The target is a bacterial AP-4-A phosphorylase, and the binder is a nanobody. The site is made mostly of loops, flanked by strand residues and part of a helix, and it mixes hydrophobic side chains with charged ones.

Target sequence: MNFKDHTDHKNTAKLRVYELKSQKGPECPFCDLEKKEPIIASNETAYAVADGFPVTPLHMLIIPRRHTLDYFTMTAQERRDAEDLIIHLRNKIMSEDPTVAAFNIGINCGVAAGQSVMHAHFHLIPRRKGDTKNPRGGVRGVIPCEHATEHR

Starting nanobody: QVQLVETGGGLVQPGGSLRLSCTASGFTFSSKTMYWVRQAPGKGLEWLSGISGDGDTTSYARSVKGRFTISRDNAKNTLYLQMNSLQPDDTAVYFCVKYSFGSGPVAFTTYWGQGTQVTVSS

Modelled complex:
Amino acid sequence: MNFKDHTDHKNTAKLRVYELKSQKGPECPFCDLEKKEPIIASNETAYAVADGFPVTPLHMLIIPRRHTLDYFTMTAQERRDAEDLIIHLRNKIMSEDPTVAAFNIGINCGVAAGQSVMHAHFHLIPRRKGDTKNPRGGVRGVIPCEHATEHR
Amino acid sequence: QVQLVETGGGLVQPGGSLRLSCTASGFTFSSKTMYWVRQAPGKGLEWLSGISGDGDTTSYARSVKGRFTISRDNAKNTLYLQMNSLQPDDTAVYFCVKYSFGSGPVAFTTYWGQGTQVTVSS
Repeated sequence: MNFKDHTDHKNTAKLRVYELKSQKGPECPFCDLEKKEPIIASNETAYAVADGFPVTPLHMLIIPRRHTLDYFTMTAQERRDAEDLIIHLRNKIMSEDPTVAAFNIGINCGVAAGQSVMHAHFHLIPRRKGDTKNPRGGVRGVIPCEHATEHR
Repeated sequence: QVQLVETGGGLVQPGGSLRLSCTASGFTFSSKTMYWVRQAPGKGLEWLSGISGDGDTTSYARSVKGRFTISRDNAKNTLYLQMNSLQPDDTAVYFCVKYSFGSGPVAFTTYWGQGTQVTVSS
């Protein structure tokens, strides 16, 4: 590949870093959310809040403090800290609400997967008997199709 | 300080109807999602229904969808559960429930009323 490709990639990387920095604060709903909402739990690199638009009761978000795009741009420490919060909150939710029977855990990485806030956030979604018509398939249901239940 | 008081339970025949009420105090009722939960004799707790603070979003467990209707009157700080087509397996203590999130040693707290008994029997 020629010099143009190297120069374009280098300039694109600088522009993307600047865009991320310029998008911090009021334009990113999660960069300062910890100051605006009651936090449920936190550790060194991550915090958790209740989802503002919960799909089930006690739907939680787990969010790294650093403005980073998605799961794949998180550091190893950030992923470990997020996992620790998810486990802690799962145990806390089970102890506080005996109607909870199960959980879905997920993170949308990229616009095509439904990411709408470009700051990494995990969903911890408590599930209860009868909360949906057909729970079979679970996270496979992000693409509605008959192959979600495999055996037909 | 948070208080939830359920009323409207009683004895009904199969196929009958009841309307439960939950009067709330000690918090801004209109901004909080509210829930109904029941416990049948010798059984675990079962989530039934939820309603958003403005009343625009509702959800139901399969066991009651189509028979039960959750509603609220924010001017009266009151949550309702209209129960139709009642059957013996609907016999339970019914609770209204609120979650509260805040700082301190507890990440969140669940508030429950004392419950109201519903008995469906011929």

Numbering runs sequentially along each chain and follows no antibody scheme. Every structure and binding outcome here is a computer prediction, and none has been measured.

In the starting model, the binder's CDR3 loop lies across target Ile40, Leu58 and their neighbours, while its framework meets the loops around target Pro98 and Gly130. Each round alters the current lead, meaning the best design so far, and is judged against it.

Round 1 makes the change T58K in the binder's CDR2, where Thr58 has no lasting contact with the target. Computed binding stays about level, and the starting design remains the lead. The lysine finds no partner either, which probably explains why the added charge matters so little.

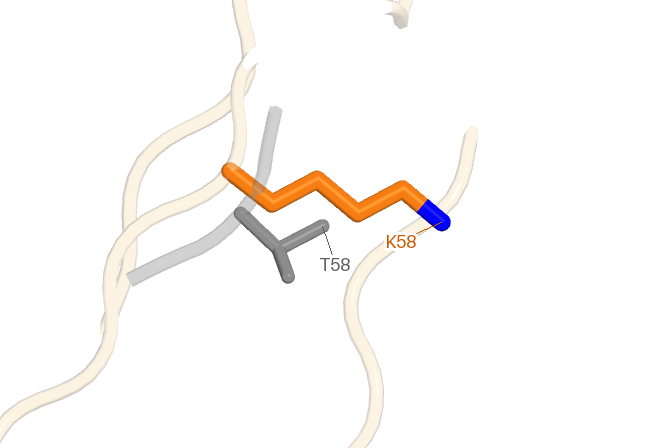
T58K, with the old side chain in gray and the new one in orange; target residues, blue in close-ups, are too distant to appear here. The close-ups each come from a single predicted structure, whose polar contacts are dashed; a bond that most other predictions lack is treated as absent in the text.

Round 2 pairs F101V with F108H in CDR3. Phe101 rests on target Ile40, Ala50 and Leu58, and Phe108 on Ile40, Leu58, Met60, Lys92, Ile93 and Glu96. Computed binding goes down, so both changes are dropped. The variant cannot be placed reliably, but a smaller valine and a more polar histidine would plausibly cover this greasy patch less well.

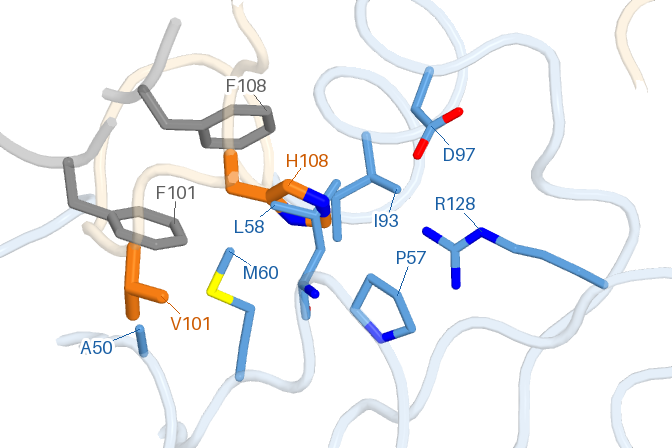
F101V and F108H laid onto the earlier pose, near target Ala50, Leu58, Met60 and Ile93.

Round 3 tries Y99K and G102A, also in CDR3. Tyr99 lies against target Pro57, Leu58 and Asp97 and hydrogen-bonds to that aspartate, while Gly102 grazes Pro38 and Ile39. The pair lowers computed binding and is set aside. No dependable pose emerges. Lysine could in principle pair with the aspartate, but it may be a poor substitute for the ring's flat packing surface.

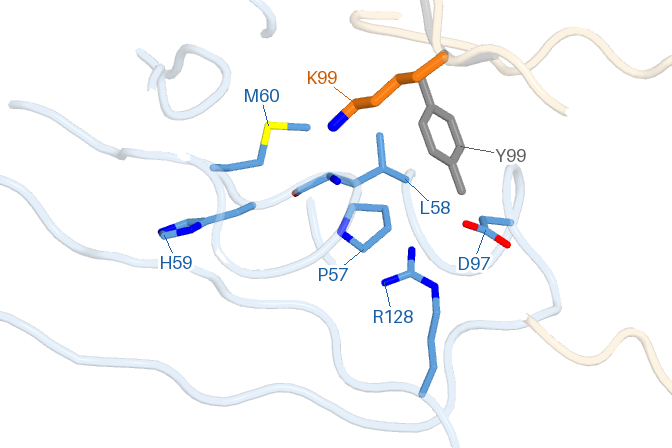
Y99K overlaid on the earlier pose, beside target Pro57, Leu58, Asp97 and Arg128.

Round 4 combines F101Y and A107G. Phe101 sits on target Ile40, Ala50 and Leu58, and Ala107 leans on Ile40. Computed binding goes up, and this variant becomes the current lead. Tyr101 keeps the ring's contacts and adds a hydrogen bond to the backbone of target Leu58, while Gly107 only brushes Ile39 and Ile40. The benefit could come from the hydroxyl, from a less crowded and more flexible loop, or from both.

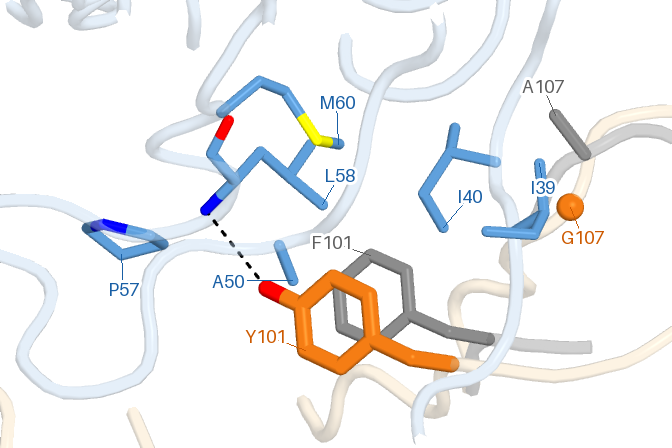
F101Y and A107G with target Ile39, Ile40, Ala50 and Leu58.

Round 5 makes Y35V in CDR1, where Tyr35 rests against target Pro57. Computed binding is essentially unchanged, and the lead keeps its tyrosine. Valine scarcely reaches the proline, and elsewhere binder Arg62 gains a hydrogen bond to the backbone of target Lys133. The ring at position 35 appears dispensable.

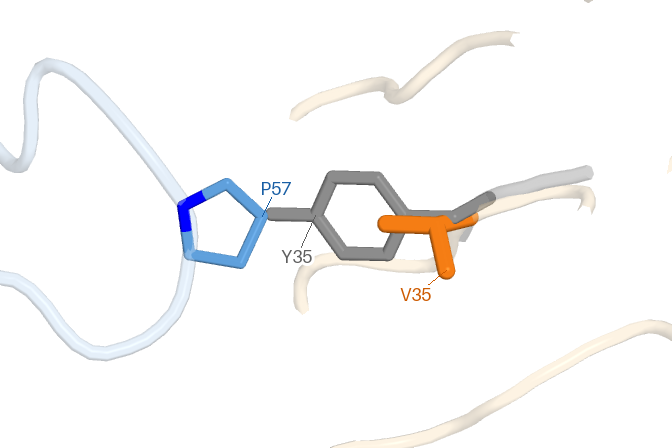
Y35V next to target Pro57.

Round 6 replaces the same tyrosine, still lying on target Pro57, through Y35W. Computed binding falls sharply, and the change is discarded. There is no trustworthy pose to inspect. Since valine is tolerated, a reasonable inference is that the larger indole does not fit the available space.

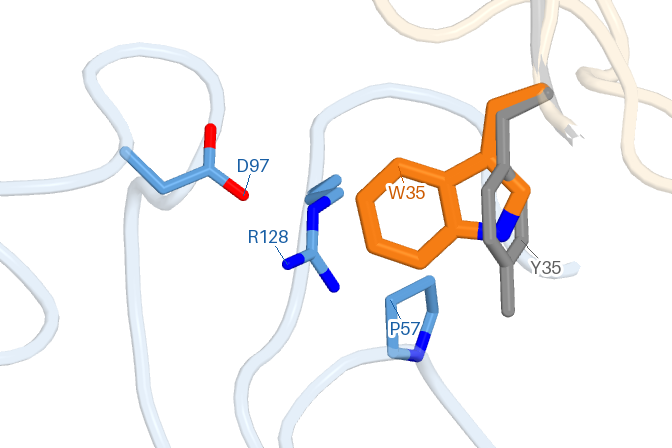
Y35W laid onto the earlier pose, with target Pro57, Asp97 and Arg128.

Round 7 applies Y101F and G107I. Tyr101 contacts target Ile40, Ala50 and Leu58 and bonds to the Leu58 backbone, while Gly107 skims Ile39 and Ile40. Computed binding drops, leaving the lead as it is. The new contacts are uncertain. Losing the hydroxyl could hurt, as could forcing a branched side chain into the loop.

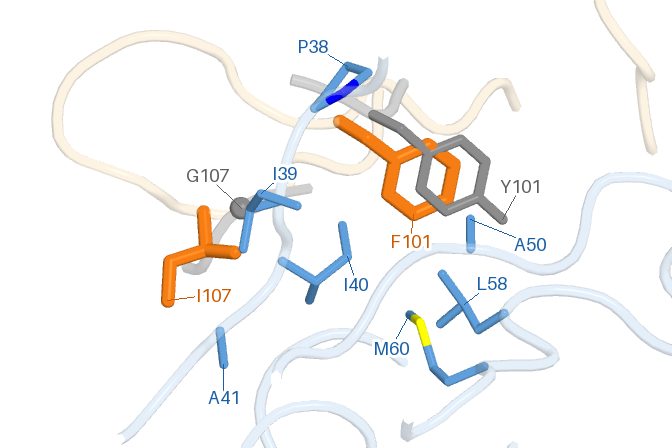
Y101F and G107I among target Ile39, Ile40, Ala50 and Leu58.

Round 8 makes Y99F and F108Y. Tyr99 has its ring on target Pro57 and Leu58 and its hydrogen bond to Asp97, and Phe108 now touches Leu58, Met60, Ile93 and Glu96. Computed binding goes down a long way, and neither change is kept. Without a reliable pose, chemistry suggests two possible costs: position 99 loses its bonding hydroxyl, and position 108 gains one in largely nonpolar surroundings. Conservative swaps need not be harmless.

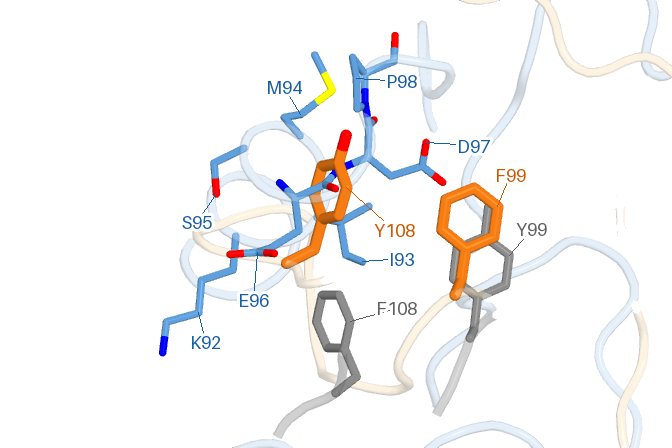
F108Y and Y99F superimposed on the earlier pose, near target Lys92, Ile93, Glu96 and Asp97.

Round 9 introduces G102I and T110R in CDR3. Gly102 lightly touches target Pro38, and Thr110 hydrogen-bonds to the backbone of Glu96. Computed binding declines, so the lead stands. The variant has no convincing placement. Arginine might seem suited to the acidic residues nearby, but any attraction may be outweighed by losing the threonine's bond or the glycine's flexibility.

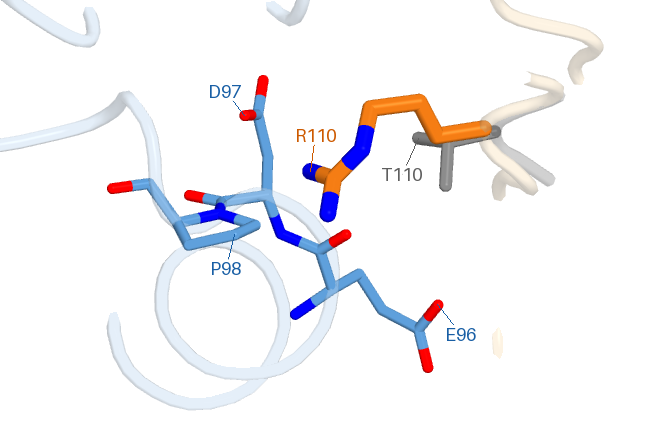
T110R laid onto the earlier pose, beside target Glu96, Asp97 and Pro98.

Round 10 tests G107L alone, at the glycine that grazes target Ile39 and Ile40. Computed binding goes down, and glycine stays. Leu107 does settle against target Ile40, Ala41, His88 and Lys92, but binder Thr110 loses its hydrogen bond to the Glu96 backbone. The extra bulk may shift the loop, so that new contacts in one place come at a cost in another.

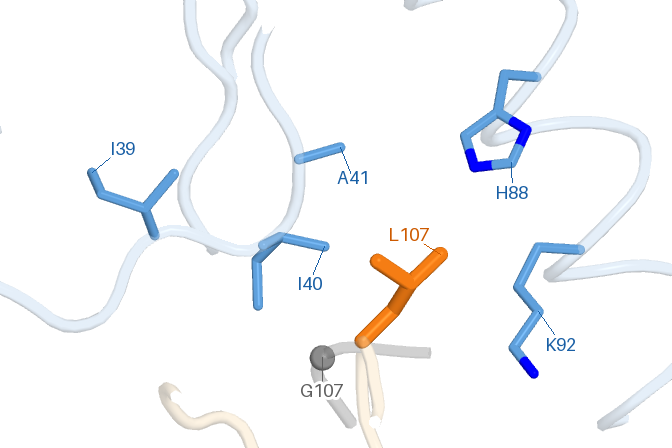
G107L with target Ile40, Ala41, His88 and Lys92.

Round 11 couples Y99R with V106W. Tyr99 engages target Pro57, Leu58 and Asp97, whereas Val106, also in CDR3, only just reaches Ile40, Lys92 and Glu96. The result is a steep fall in computed binding, and the pair is rejected. No pose is reliable enough to show why. Removing Tyr99 is again a suspect, though the bulky tryptophan could contribute.

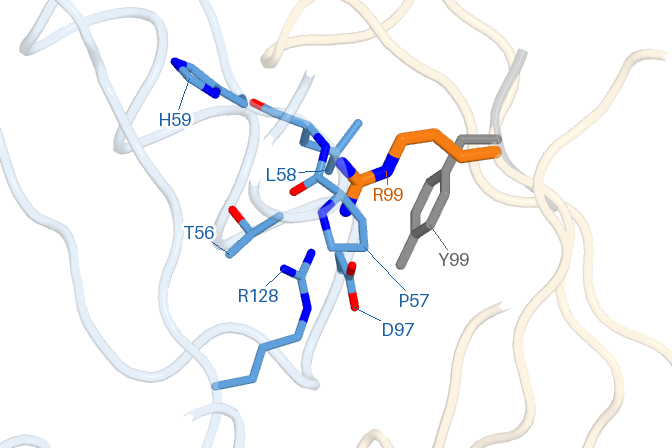
Y99R overlaid on the earlier pose, near target Pro57, Leu58, Asp97 and Arg128.

Round 12 makes the single change Y101T, at the ring that covers target Ile40, Ala50 and Leu58. Computed binding decreases, and Tyr101 is retained. The pose is uncertain, but threonine is probably too short to span this patch, even though it also carries a hydroxyl.

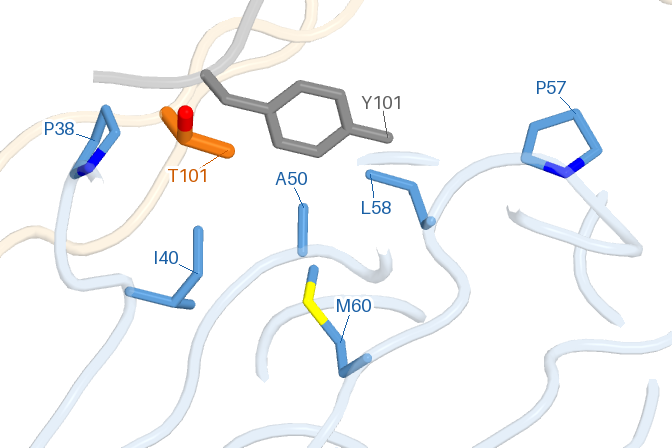
Y101T facing target Ile40, Ala50, Leu58 and Met60.

Round 13 brings together Y35R and T110I. Tyr35 lies on target Pro57, and Thr110 bonds to the Glu96 backbone. Computed binding plunges, and the lead is unchanged. The model offers no firm placement. A long, charged side chain beside the proline could be responsible, as could the lost threonine bond, and this round cannot separate them.

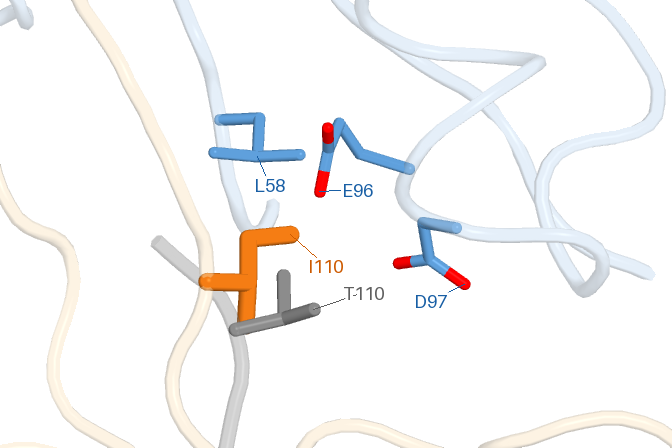
T110I with target Leu58, Glu96 and Asp97.

Round 14 tries Y99N and G102Y. Tyr99 contacts target Pro57, Leu58 and Asp97, and Gly102 brushes Pro38. Computed binding goes far down, so neither is carried forward. The new contacts cannot be read with confidence. Asparagine can form hydrogen bonds but probably lacks the reach and surface of tyrosine, and a ring at 102 may crowd the loop.

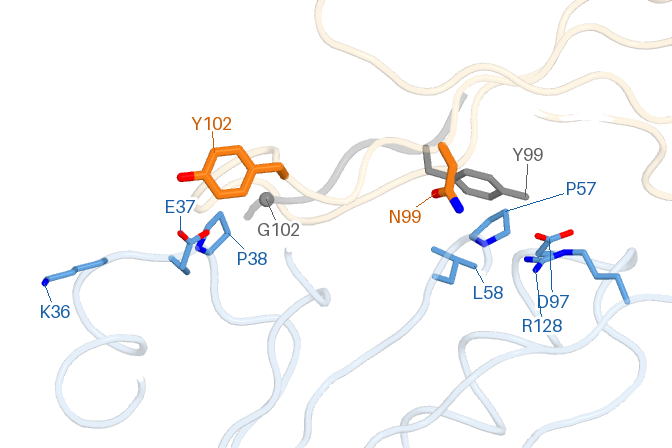
Y99N and G102Y laid onto the earlier pose, with target Pro38, Pro57, Leu58 and Asp97.

Round 15 makes K32D and V106Y. Lys32, in CDR1, has no stable target contact, and Val106 sits at the fringe of target Ile40, Lys92 and Glu96. Computed binding rises, and both changes enter the current lead. Tyr106 lies against target Lys92, whose long hydrocarbon stem and positive tip can both suit an aromatic ring. Asp32 still has no steady partner, but the charge reversal could act at a distance, so the credit cannot be assigned to either change alone.

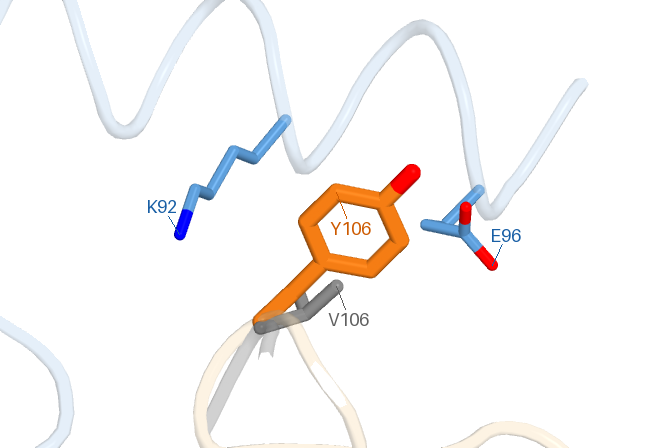
V106Y beside target Lys92 and Glu96.

Round 16 repeats Y101F and G107I on this new lead. Here Tyr101 rests on target Ile40, Ala50 and Leu58 without its earlier hydrogen bond, and Gly107 skims Ile40. Computed binding goes down again, and the pair is dropped. Phe101 touches target Ile40, Ala50 and Met60, while Ile107 finds no lasting contact. Binder Tyr99 loses both its packing and its hydrogen bond with target Asp97, which bonds to binder Tyr35 instead. Binder Arg62 and Tyr106 gain bonds to the backbone of target Thr132 and Ile40, respectively. The interface seems to rearrange, with the new bonds failing to make up for what is disturbed.

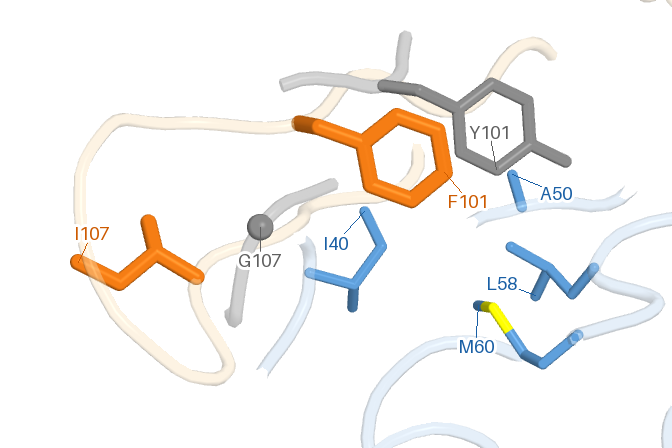
Y101F and G107I with target Ile40, Ala50, Leu58 and Met60.

Round 17 tests T110I by itself. In the current lead, Thr110 makes only glancing contact with target Glu96. Computed binding goes up, and the change is kept. Ile110 nestles against target Glu96 and Asp97, although binder Trp47 loses contact with Thr99. Acidic residues have nonpolar carbons too, and isoleucine probably covers these better than a threonine that is no longer hydrogen-bonded. This points toward Y35R as the trouble in round 13, though the lead was different then.

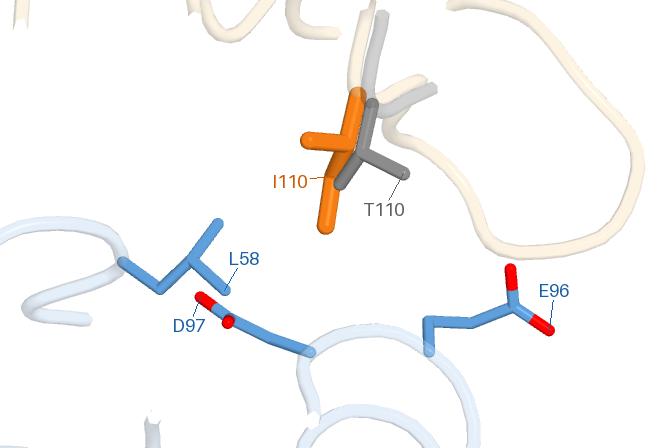
T110I alongside target Leu58, Glu96 and Asp97.

Round 18 combines Y101M and F108M. Tyr101 covers target Ile40, Ala50 and Leu58, and Phe108 meets Leu58, Ile93 and Glu96. Computed binding drops heavily, and the lead keeps both rings. No credible pose is found. Methionine is hydrophobic but flexible, so the patch may need the rigid, flat shape of a ring at one or both positions.

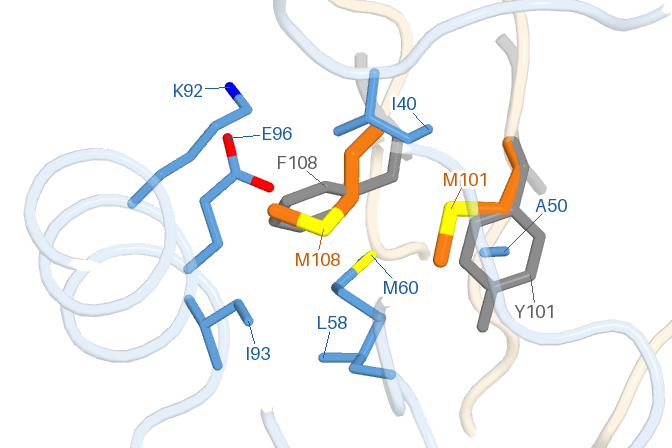
Y101M and F108M among target Ile40, Ala50, Leu58, Ile93 and Glu96.

The best design overall is the one from round 17, carrying K32D, F101Y, V106Y, A107G and T110I. Its computed binding is far above that of the start, and its modelled interface is moderately confident.

Final nanobody: QVQLVETGGGLVQPGGSLRLSCTASGFTFSSDTMYWVRQAPGKGLEWLSGISGDGDTTSYARSVKGRFTISRDNAKNTLYLQMNSLQPDDTAVYFCVKYSYGSGPYGFTIYWGQGTQVTVSS

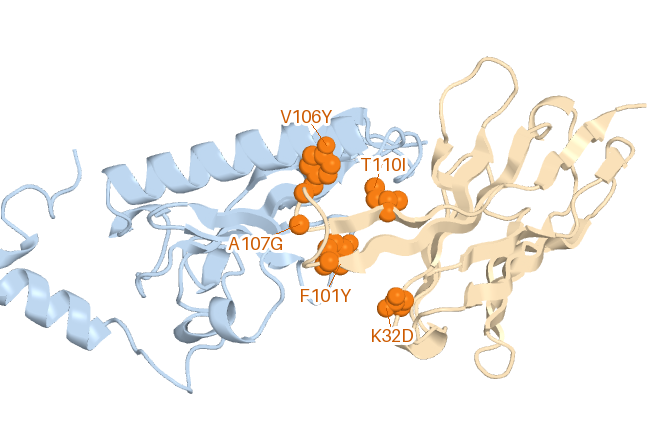
The whole final complex, with the target in pale blue, the binder in pale orange and the side chains that differ from the start as orange spheres.

Against this target, the predictions favor an aromatic CDR3 spread over the hydrophobic patch around target Leu58. Binder Tyr99 supplies a ring for target Pro57 and Leu58 and a hydrogen bond to Asp97. Every variant that replaces it fares worse, though each also carries a second change. Binder Tyr101 covers target Ile40, Ala50 and Leu58, and binder Phe108 bridges Leu58 and the helix at Ile93 and Glu96.

At the charged rim, the favored design has Tyr106 lying on target Lys92 and hydrogen-bonding to Glu96, and a branched, nonpolar Ile110 against Glu96 and Asp97. The binder's framework adds contacts that no round tests: Val37 and Leu45 on target Thr99 and Pro98, Trp47 on Arg128 and Asp131, and Arg62 bonded to the backbone of Gly130, Thr132 and Lys133.

The predictions also favor keeping binder position 107 small. They accept tyrosine or valine at 35 and are indifferent to lysine at 58. They argue against tryptophan and probably arginine at 35, bulky aliphatic side chains at 107, and giving up the rings at 99, 101 and 108. Glycine is the cautious choice at 102, although its replacements appear only alongside other changes.